# Editing a minibinder against programmed cell death protein 4

The target is the MI domain of rat programmed cell death protein 4.

Target sequence: HLVKEIDMLLKEYLLSGDMSEAEHCLKELEVPHFHHELVYEAIVMVLESTGESAFKMMLDLLKSLWKSSTITIDQMKRGYERIYNEIPDINLDVPHSYSVLERFVEECFQAGIISKQLRDLCPS

Starting binder: SSKPKREKIQEPYYKKDMEIFKDLQKKLAEAGGSEEETRKAEEEAMAQIEELEKDYYAKLRQLKEDALAERAANQ

In silico complex, binder last:
């Protein structure tokens, strides 16, 4: 239920580019502890995409939600750690996923939205 | 594709995560501002989340191992 709503929210964001609407929809769910799921799903969509558009758009979205405190440092950590644990399974279907993840994580670190420790935990 | 099998493992994980959160919110309301009861409730929820995640990751690891074994058997 909530996972489906987050999936739809992200797909609509990729079509519209409307970060304000994405944030509004997320807040309307009224389950802030579940915001780590948005982090996870956004990164999965980046890994599964074939273009730079999703990469840039999801990076921008996570930066915006971090700046507004809609996603906390703990929620970022929880979302990234899920990805780190799941990347071996994702890689079975997406063979370049490790390299894309490493680049996305590095960009997030340079943008200041994840810690050095969280970046350094990224598997290779 | 492993994505549908992964989603089947994720569904009960999300449900249990929400149950832990709802129980925590109820306990925080019952604590009435007590710092000790609040801390106890938060620590209990964090421990439950840690156990939930360990079970979830074990299931995902098993899914990966099963998929690799199946691919090896088909070659």
């Amino acid at each position: 239920h909530l996972v489906k709503e987050i999936d739809m929210l992200l797909k609509e964001y990729l079509l519209s580019g409307d970060m304000s609407e994405a944030e509004h929809c997320l807040k309307e769910l009224e389950v802030p502890h579940f915001h780590h799921e948005l982090v996870y799903e956004a990164i999965v969509m980046v890994l599964e995409s074939t273009g730079e558009s999703a990469f840039k758009m999801m990076l921008d979205l996570l930066k915006s939600l971090w700046k507004s405190s809609t996603i906390t440092i703990d929620q970022m950590k929880r979302g990234y750690e899920r990805i780190y644990n799941e990347i071996p399974d994702i890689n079975l279907d997406v063979p370049h996923s490790y390299s894309v993840l490493e680049r996305f994580v590095e960009e997030c670190f340079q943008a200041g939205i994840i810690s050095k420790q969280l970046r350094d935990l990224c598997p290779s | 594709s492993s994505k549908p099998k992964r989603e089947k493992i994720q569904e009960p994980y999300y449900k249990k995560d929400m149950e832990i959160f709802k129980d925590l919110q109820k306990k925080l309301a019952e604590a009435g501002g007590s710092e000790e009861e609040t801390r106890k409730a938060e620590e209990e929820a964090m421990a439950q989340i840690e156990e939930l995640e360990k079970d979830y990751y074990a299931k995902l690891r098993q899914l990966k191992e099963d998929a690799l074994a199946e691919r090896a058997a088909n070659q």

All structures here are computed, so read every effect on binding as a prediction rather than a measurement.

## The first helix and its neighbors

The first mutant puts alanine in place of the binder's Tyr13, tryptophan in place of Asp17 and arginine in place of Leu60. The starting design has no reliable placement on the target, so their contacts are unknown. The mutant is predicted to bind worse. Its placement is also uncertain, leaving no contacts to explain why. The starting design remains the parent, the best design so far, on which each mutant is built.

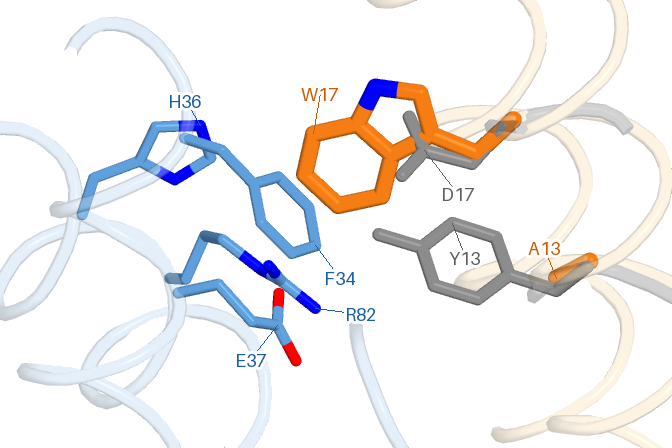
Tryptophan in place of Asp17 and alanine in place of Tyr13, with the old binder overlaid on the new pose, old side chains gray, new ones orange, and target Phe34, His36, Glu37 and Arg82 blue. Throughout, dashed lines are the polar contacts of just the one model drawn; a bond that most other predictions lack is treated as absent in the text.

Next comes glutamine in place of Ser2, whose contacts are likewise unknown, at the start of the first helix. This mutant scores far above the parent and replaces it. Gln2 lies against target Asp89, Leu92 and Asp93, with a hydrogen bond to Asp89 and a backbone hydrogen bond to Asp93. A longer polar side chain probably reaches this acidic patch and anchors the helix.

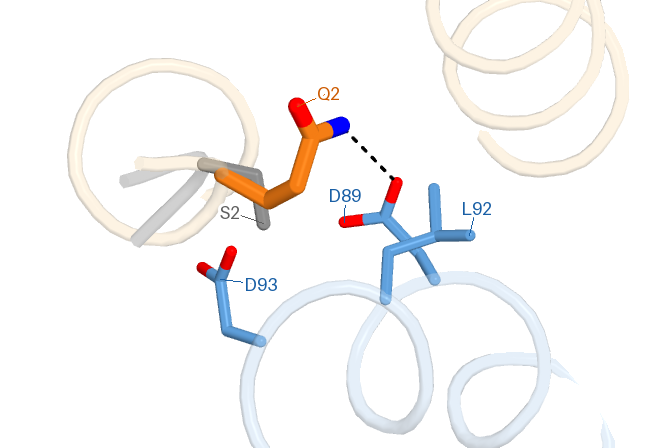
Glutamine in place of Ser2, beside target Asp89, Leu92 and Asp93.

On the second helix, alanine goes in place of Lys64, which rests against target Pro88 and Asp89. The prediction hardly moves, and the parent stays. Alanine touches both residues too, suggesting that lysine's length and charge add little here.

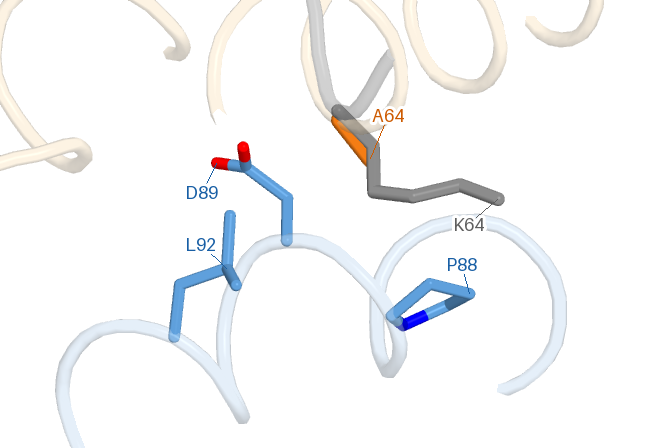
Alanine in place of Lys64, near target Pro88, Asp89 and Leu92.

Threonine in place of Phe21 removes a first-helix ring that meets target Val31 and His33. The mutant scores about level with the parent and is not kept. The binder is posed differently, however, with Thr21 against target Trp66 and Thr72 and hydrogen-bonded to the backbone of Ile73. The tie therefore says little about threonine at the original site.

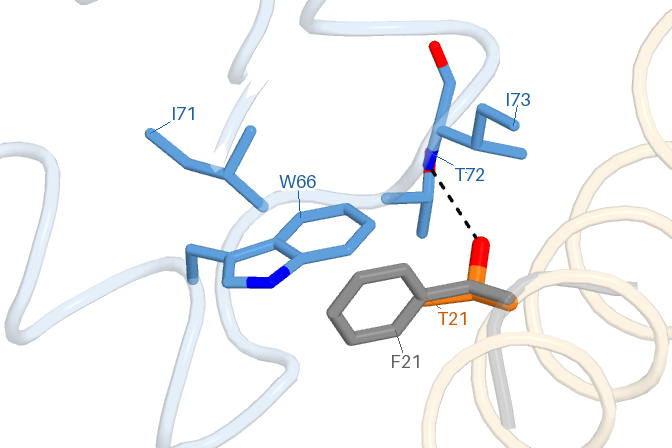
Threonine in place of Phe21, with the old binder overlaid on the new pose, near target Trp66, Ile71, Thr72 and Ile73.

## The face of the second helix

Glutamate goes in place of Ile49, which only grazes target His33 and Arg78. The result is expected to be a much weaker binder. Glu49 brushes Arg78 without forming a salt bridge, and the first helix's contacts shift, with binder Arg6 and Asp17 losing packing. A plausible cause is a charge partly shielded from water without a good partner.

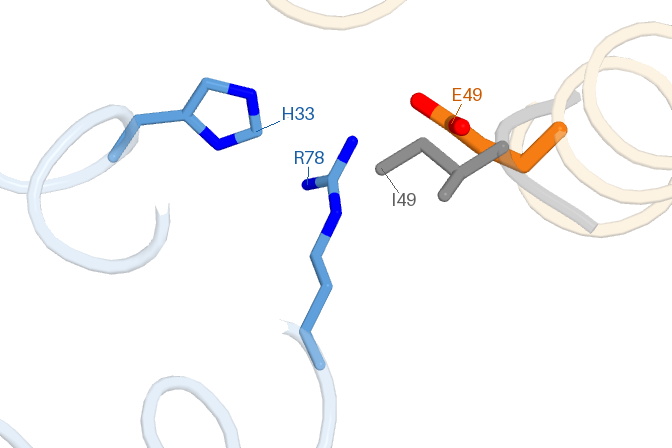
Glutamate in place of Ile49, near target His33 and Arg78.

Another mutant combines tyrosine in place of Ile49, alanine in place of Tyr57 and methionine in place of Leu60. In the parent, Ile49 skims target His33 and Arg78, Tyr57 lies against target Arg82 and Asn85, and Leu60 meets target Glu86. The combination comes out far behind in the prediction. Tyr49 hardly reaches His33, Ala57 makes a backbone hydrogen bond to Asn85, and Met60 still meets Glu86. Binder Arg6 and Gln10 lose their polar links to Glu86, which may matter, but no single edit can be blamed.

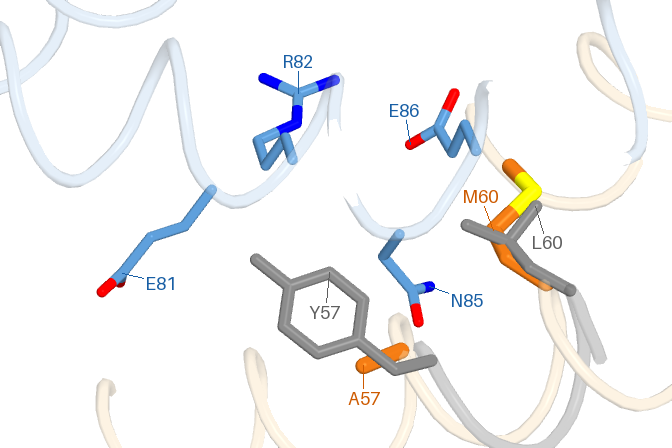
Alanine in place of Tyr57 and methionine in place of Leu60, near target Glu81, Arg82, Asn85 and Glu86.

Leucine in place of Tyr56 removes a hydroxyl that hydrogen-bonds to target Glu86. This mutant scores far below the parent and can no longer be placed reliably. Leucine's side chain cannot make that bond, on which this particular parent may depend.

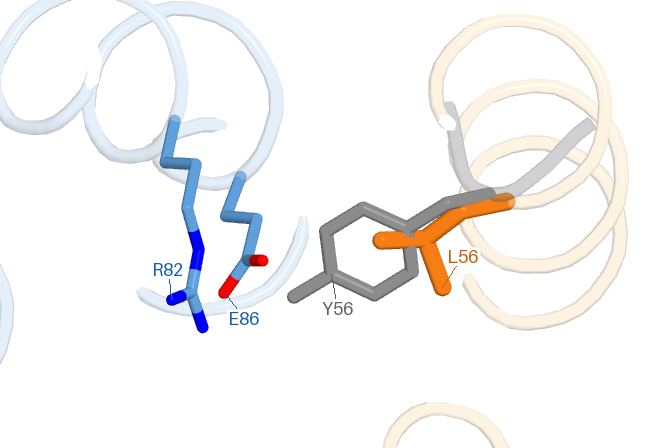
Leucine in place of Tyr56, near target Arg82 and Glu86.

The next edits are threonine in place of Asp17, asparagine in place of Tyr57 and methionine in place of Arg71. Asp17 hydrogen-bonds to target His33 and His36 and pairs with target Arg78, while Tyr57 covers target Arg82 and Asn85. Arg71 bonds to the backbone of target Leu92 and pairs with Asp93. The mutant is predicted to bind far worse. No dependable pose remains, perhaps because charge pairs vanish from both helices, though the edits cannot be separated.

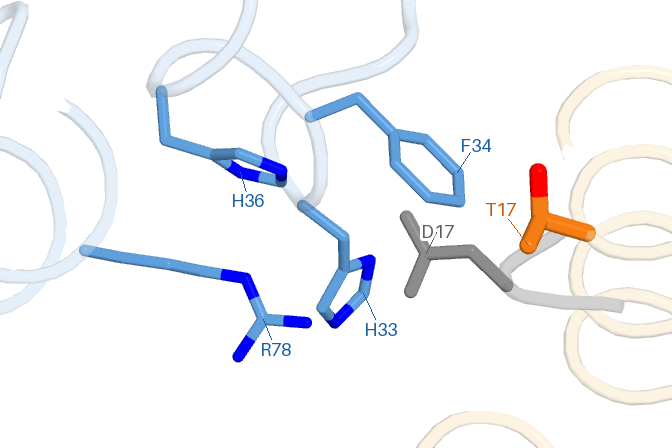
Threonine in place of Asp17, near target His33, Phe34, His36 and Arg78.

Aspartate in place of Glu53 is tried with methionine in place of Leu60 and alanine in place of Lys64. Glu53 forms a salt bridge with target Arg78, Leu60 touches target Glu86, and Lys64 touches target Pro88 and Asp89. The mutant comes out ahead in the prediction, and all three edits carry forward. Each new residue keeps the same partners, while binder Lys3 gains a backbone hydrogen bond to target Asp93 and Tyr56 bonds to target Arg82. Some salt bridges elsewhere are lost. The helices may settle more favorably overall, but the credit belongs to the set.

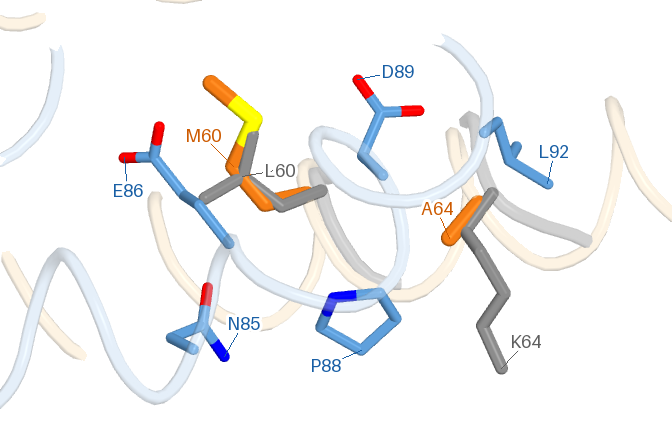
Alanine in place of Lys64 and methionine in place of Leu60, near target Asn85, Glu86, Pro88, Asp89 and Leu92.

On this parent, alanine in place of Tyr57 removes a ring lying against target Glu81, Arg82 and Asn85. The mutant scores slightly above the parent and succeeds it. Ala57 sits against Asn85 and makes a backbone hydrogen bond to it, and binder Arg61 gains a bond to the same residue. A small side chain may let the helix approach more closely.

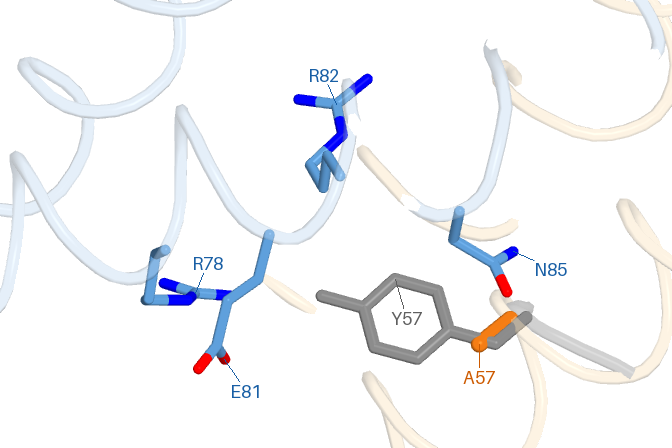
Alanine in place of Tyr57, near target Arg78, Glu81, Arg82 and Asn85.

## Contacts across both helices

Tyrosine in place of Phe21 comes with phenylalanine in place of Ile49 and glutamine in place of Arg61. Phe21 touches target Val31 and His33, Ile49 now rests on target Arg78, and Arg61 bonds to target Asn85. Predicted binding is about unchanged, so the parent stands. Tyr21 keeps its partners and Phe49 reaches both His33 and Arg78, but Gln61 only skims Asn85. Added packing may offset lost hydrogen bonding.

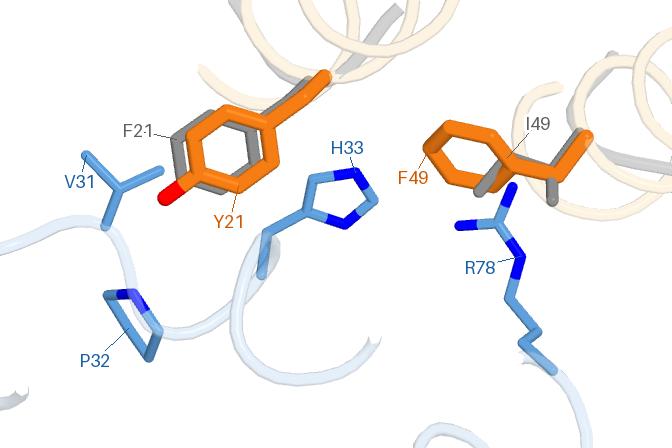
Tyrosine in place of Phe21 and phenylalanine in place of Ile49, near target Val31, Pro32, His33 and Arg78.

Another mutant carries arginine in place of Gln2, arginine in place of Gln10 and asparagine in place of Tyr56. Gln2 holds the patch around target Asp89, Gln10 bonds to target Tyr40, and Tyr56 bonds to target Arg82 and Glu86. It scores roughly even with the parent and is set aside. Asn56 has no lasting contact, but Arg2 pairs with Asp89 and Arg10 with Glu86, despite the like charge of Arg82 nearby. New salt bridges may compensate for the missing tyrosine.

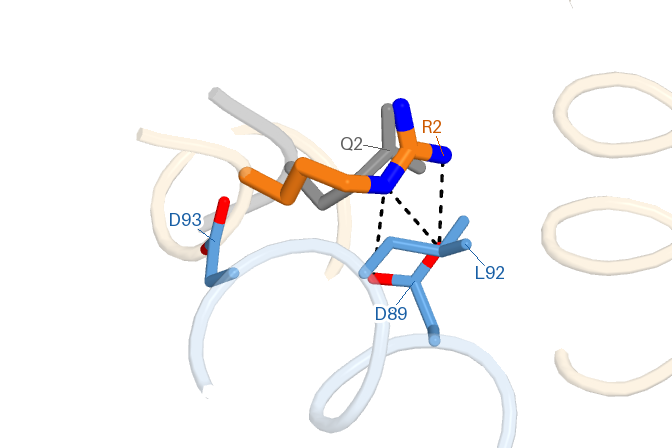
Arginine in place of Gln2, beside target Asp89, Leu92 and Asp93.

Histidine goes in place of Lys3, lysine in place of Arg6 and glutamine in place of Asp53. The old residues form salt bridges with target Glu48, Asp89 and Arg78, respectively. This mutant is expected to be a far weaker binder, and its position on the target becomes uncertain. Disturbing several charge pairs together is a likely cause, though their separate shares are unknown.

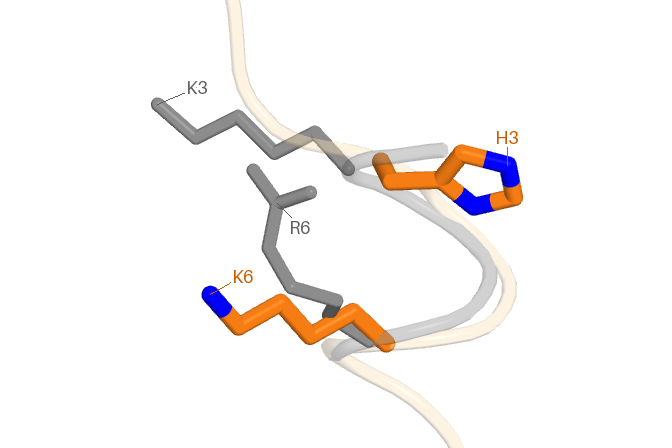
Lysine in place of Arg6 and histidine in place of Lys3, with the old binder overlaid on the new pose.

Tyrosine in place of Phe21 is now tried alone, where the ring meets target Val31 and His33. The prediction is essentially a tie, and phenylalanine stays. Tyr21 touches the same pair, so the added hydroxyl appears to offer little.

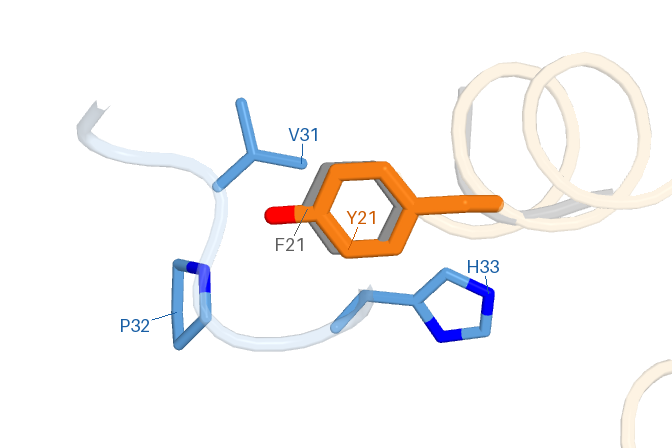
Tyrosine in place of Phe21, near target Val31, Pro32 and His33.

## Around target Arg82, Asn85 and Glu86

Threonine in place of Ala57 enlarges a residue that touches target Asn85 and makes a backbone hydrogen bond to it. The mutant is predicted to bind worse. Thr57 keeps both interactions, but binder Lys3 loses its salt bridge to target Glu48, and binder Tyr13 and Ile49 lose packing. Threonine's branched side chain suits helices less well than alanine and may nudge the binder out of position.

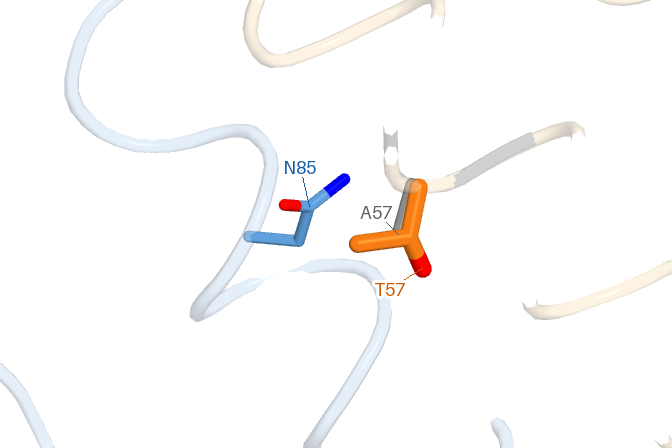
Threonine in place of Ala57, beside target Asn85.

The next mutant has tyrosine in place of Phe21, leucine in place of Tyr56 and isoleucine in place of Met60. Phe21 meets target Val31 and His33, Tyr56 bonds to target Arg82 and Glu86, and Met60 lies on that same glutamate. The mutant scores about the same as the parent, which is retained. Tyr21 touches His33, Leu56 rests on Arg82, and Ile60 spans target Glu86 and Asp89. Leucine at 56 was very costly earlier, so its effect seems to depend on the surrounding sequence.

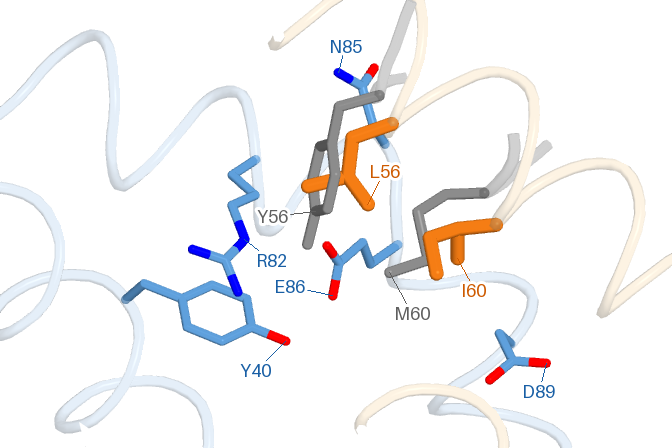
Leucine in place of Tyr56 and isoleucine in place of Met60, near target Tyr40, Arg82, Asn85, Glu86 and Asp89.

Histidine in place of Tyr56 changes only the ring that bonds to target Arg82 and Glu86. It comes out about level in the prediction and is not adopted. His56 lies against Arg82 without either bond, while binder Gln10 switches its hydrogen bond from target Tyr40 to Arg82. Neighboring residues can apparently make up the difference.

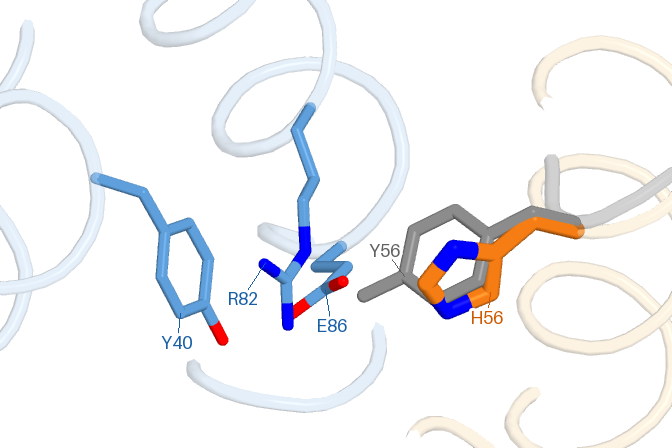
Histidine in place of Tyr56, near target Tyr40, Arg82 and Glu86.

## The edge at target Leu92 and Asp93

Arginine in place of Gln2 is tried by itself, where glutamine contacts target Asp89, Leu92 and Asp93. Expected binding is much the same, and glutamine remains. Arg2 keeps the packing and backbone bond, trading the hydrogen bond to Asp89 for a salt bridge. Reach seems to matter more than charge here.

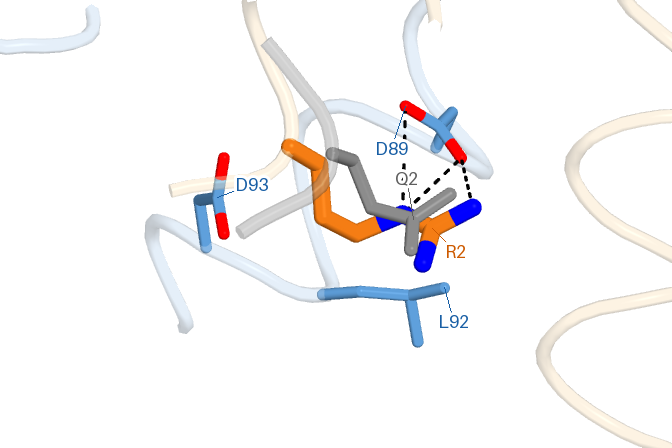
Arginine in place of Gln2, near target Asp89, Leu92 and Asp93.

Isoleucine goes in place of Arg71, which lies against target Leu92 and hydrogen-bonds to its backbone. The mutant scores on a par with the parent and is not kept. Ile71 scarcely reaches Leu92, and binder Leu68 loses its packing there, suggesting that this end of the second helix contributes little.

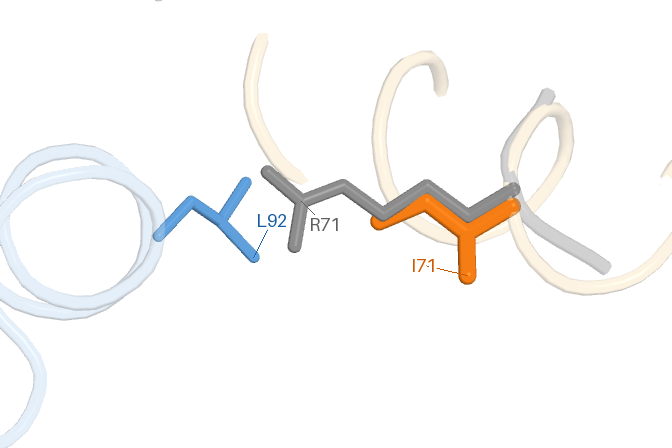
Isoleucine in place of Arg71, beside target Leu92.

## The whole interface

The best design carries Gln2, Asp53, Ala57, Met60 and Ala64. It has a confidently modeled interface and is predicted to bind far better than the start.

Its sequence: SQKPKREKIQEPYYKKDMEIFKDLQKKLAEAGGSEEETRKAEEEAMAQIEELDKDYAAKMRQLAEDALAERAANQ

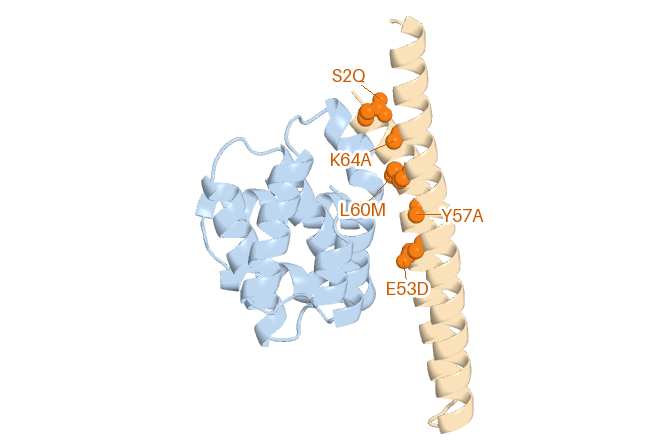
The whole final complex, with the target pale blue, the binder pale orange and side chains that differ from the start as orange spheres.

The predictions favor a long polar side chain, glutamine or arginine, at binder position 2, against target Asp89, Leu92 and Asp93. They also favor complementary charges: binder Lys3 and Arg6 facing target Glu48 and Asp89, and binder Asp17 and Asp53 facing target Arg78, although these were edited only in groups. Binder Tyr14, Met18 and Phe21 cover the hydrophobic patch around target Val31 and Phe34, with tyrosine serving about equally at 21.

On the second helix, the predictions favor a hydrophobic residue at 49 and, slightly, alanine at 57. Methionine at 60 and alanine at 64 fit as part of a set with Asp53. Tyrosine at 56 links target Arg82 and Glu86, though histidine is tolerated in the best design. The edits to avoid, by these predictions, are glutamate at 49, threonine at 57 and the removal of several salt bridges at once, while leucine at 56 is a risk that depends on the rest of the binder.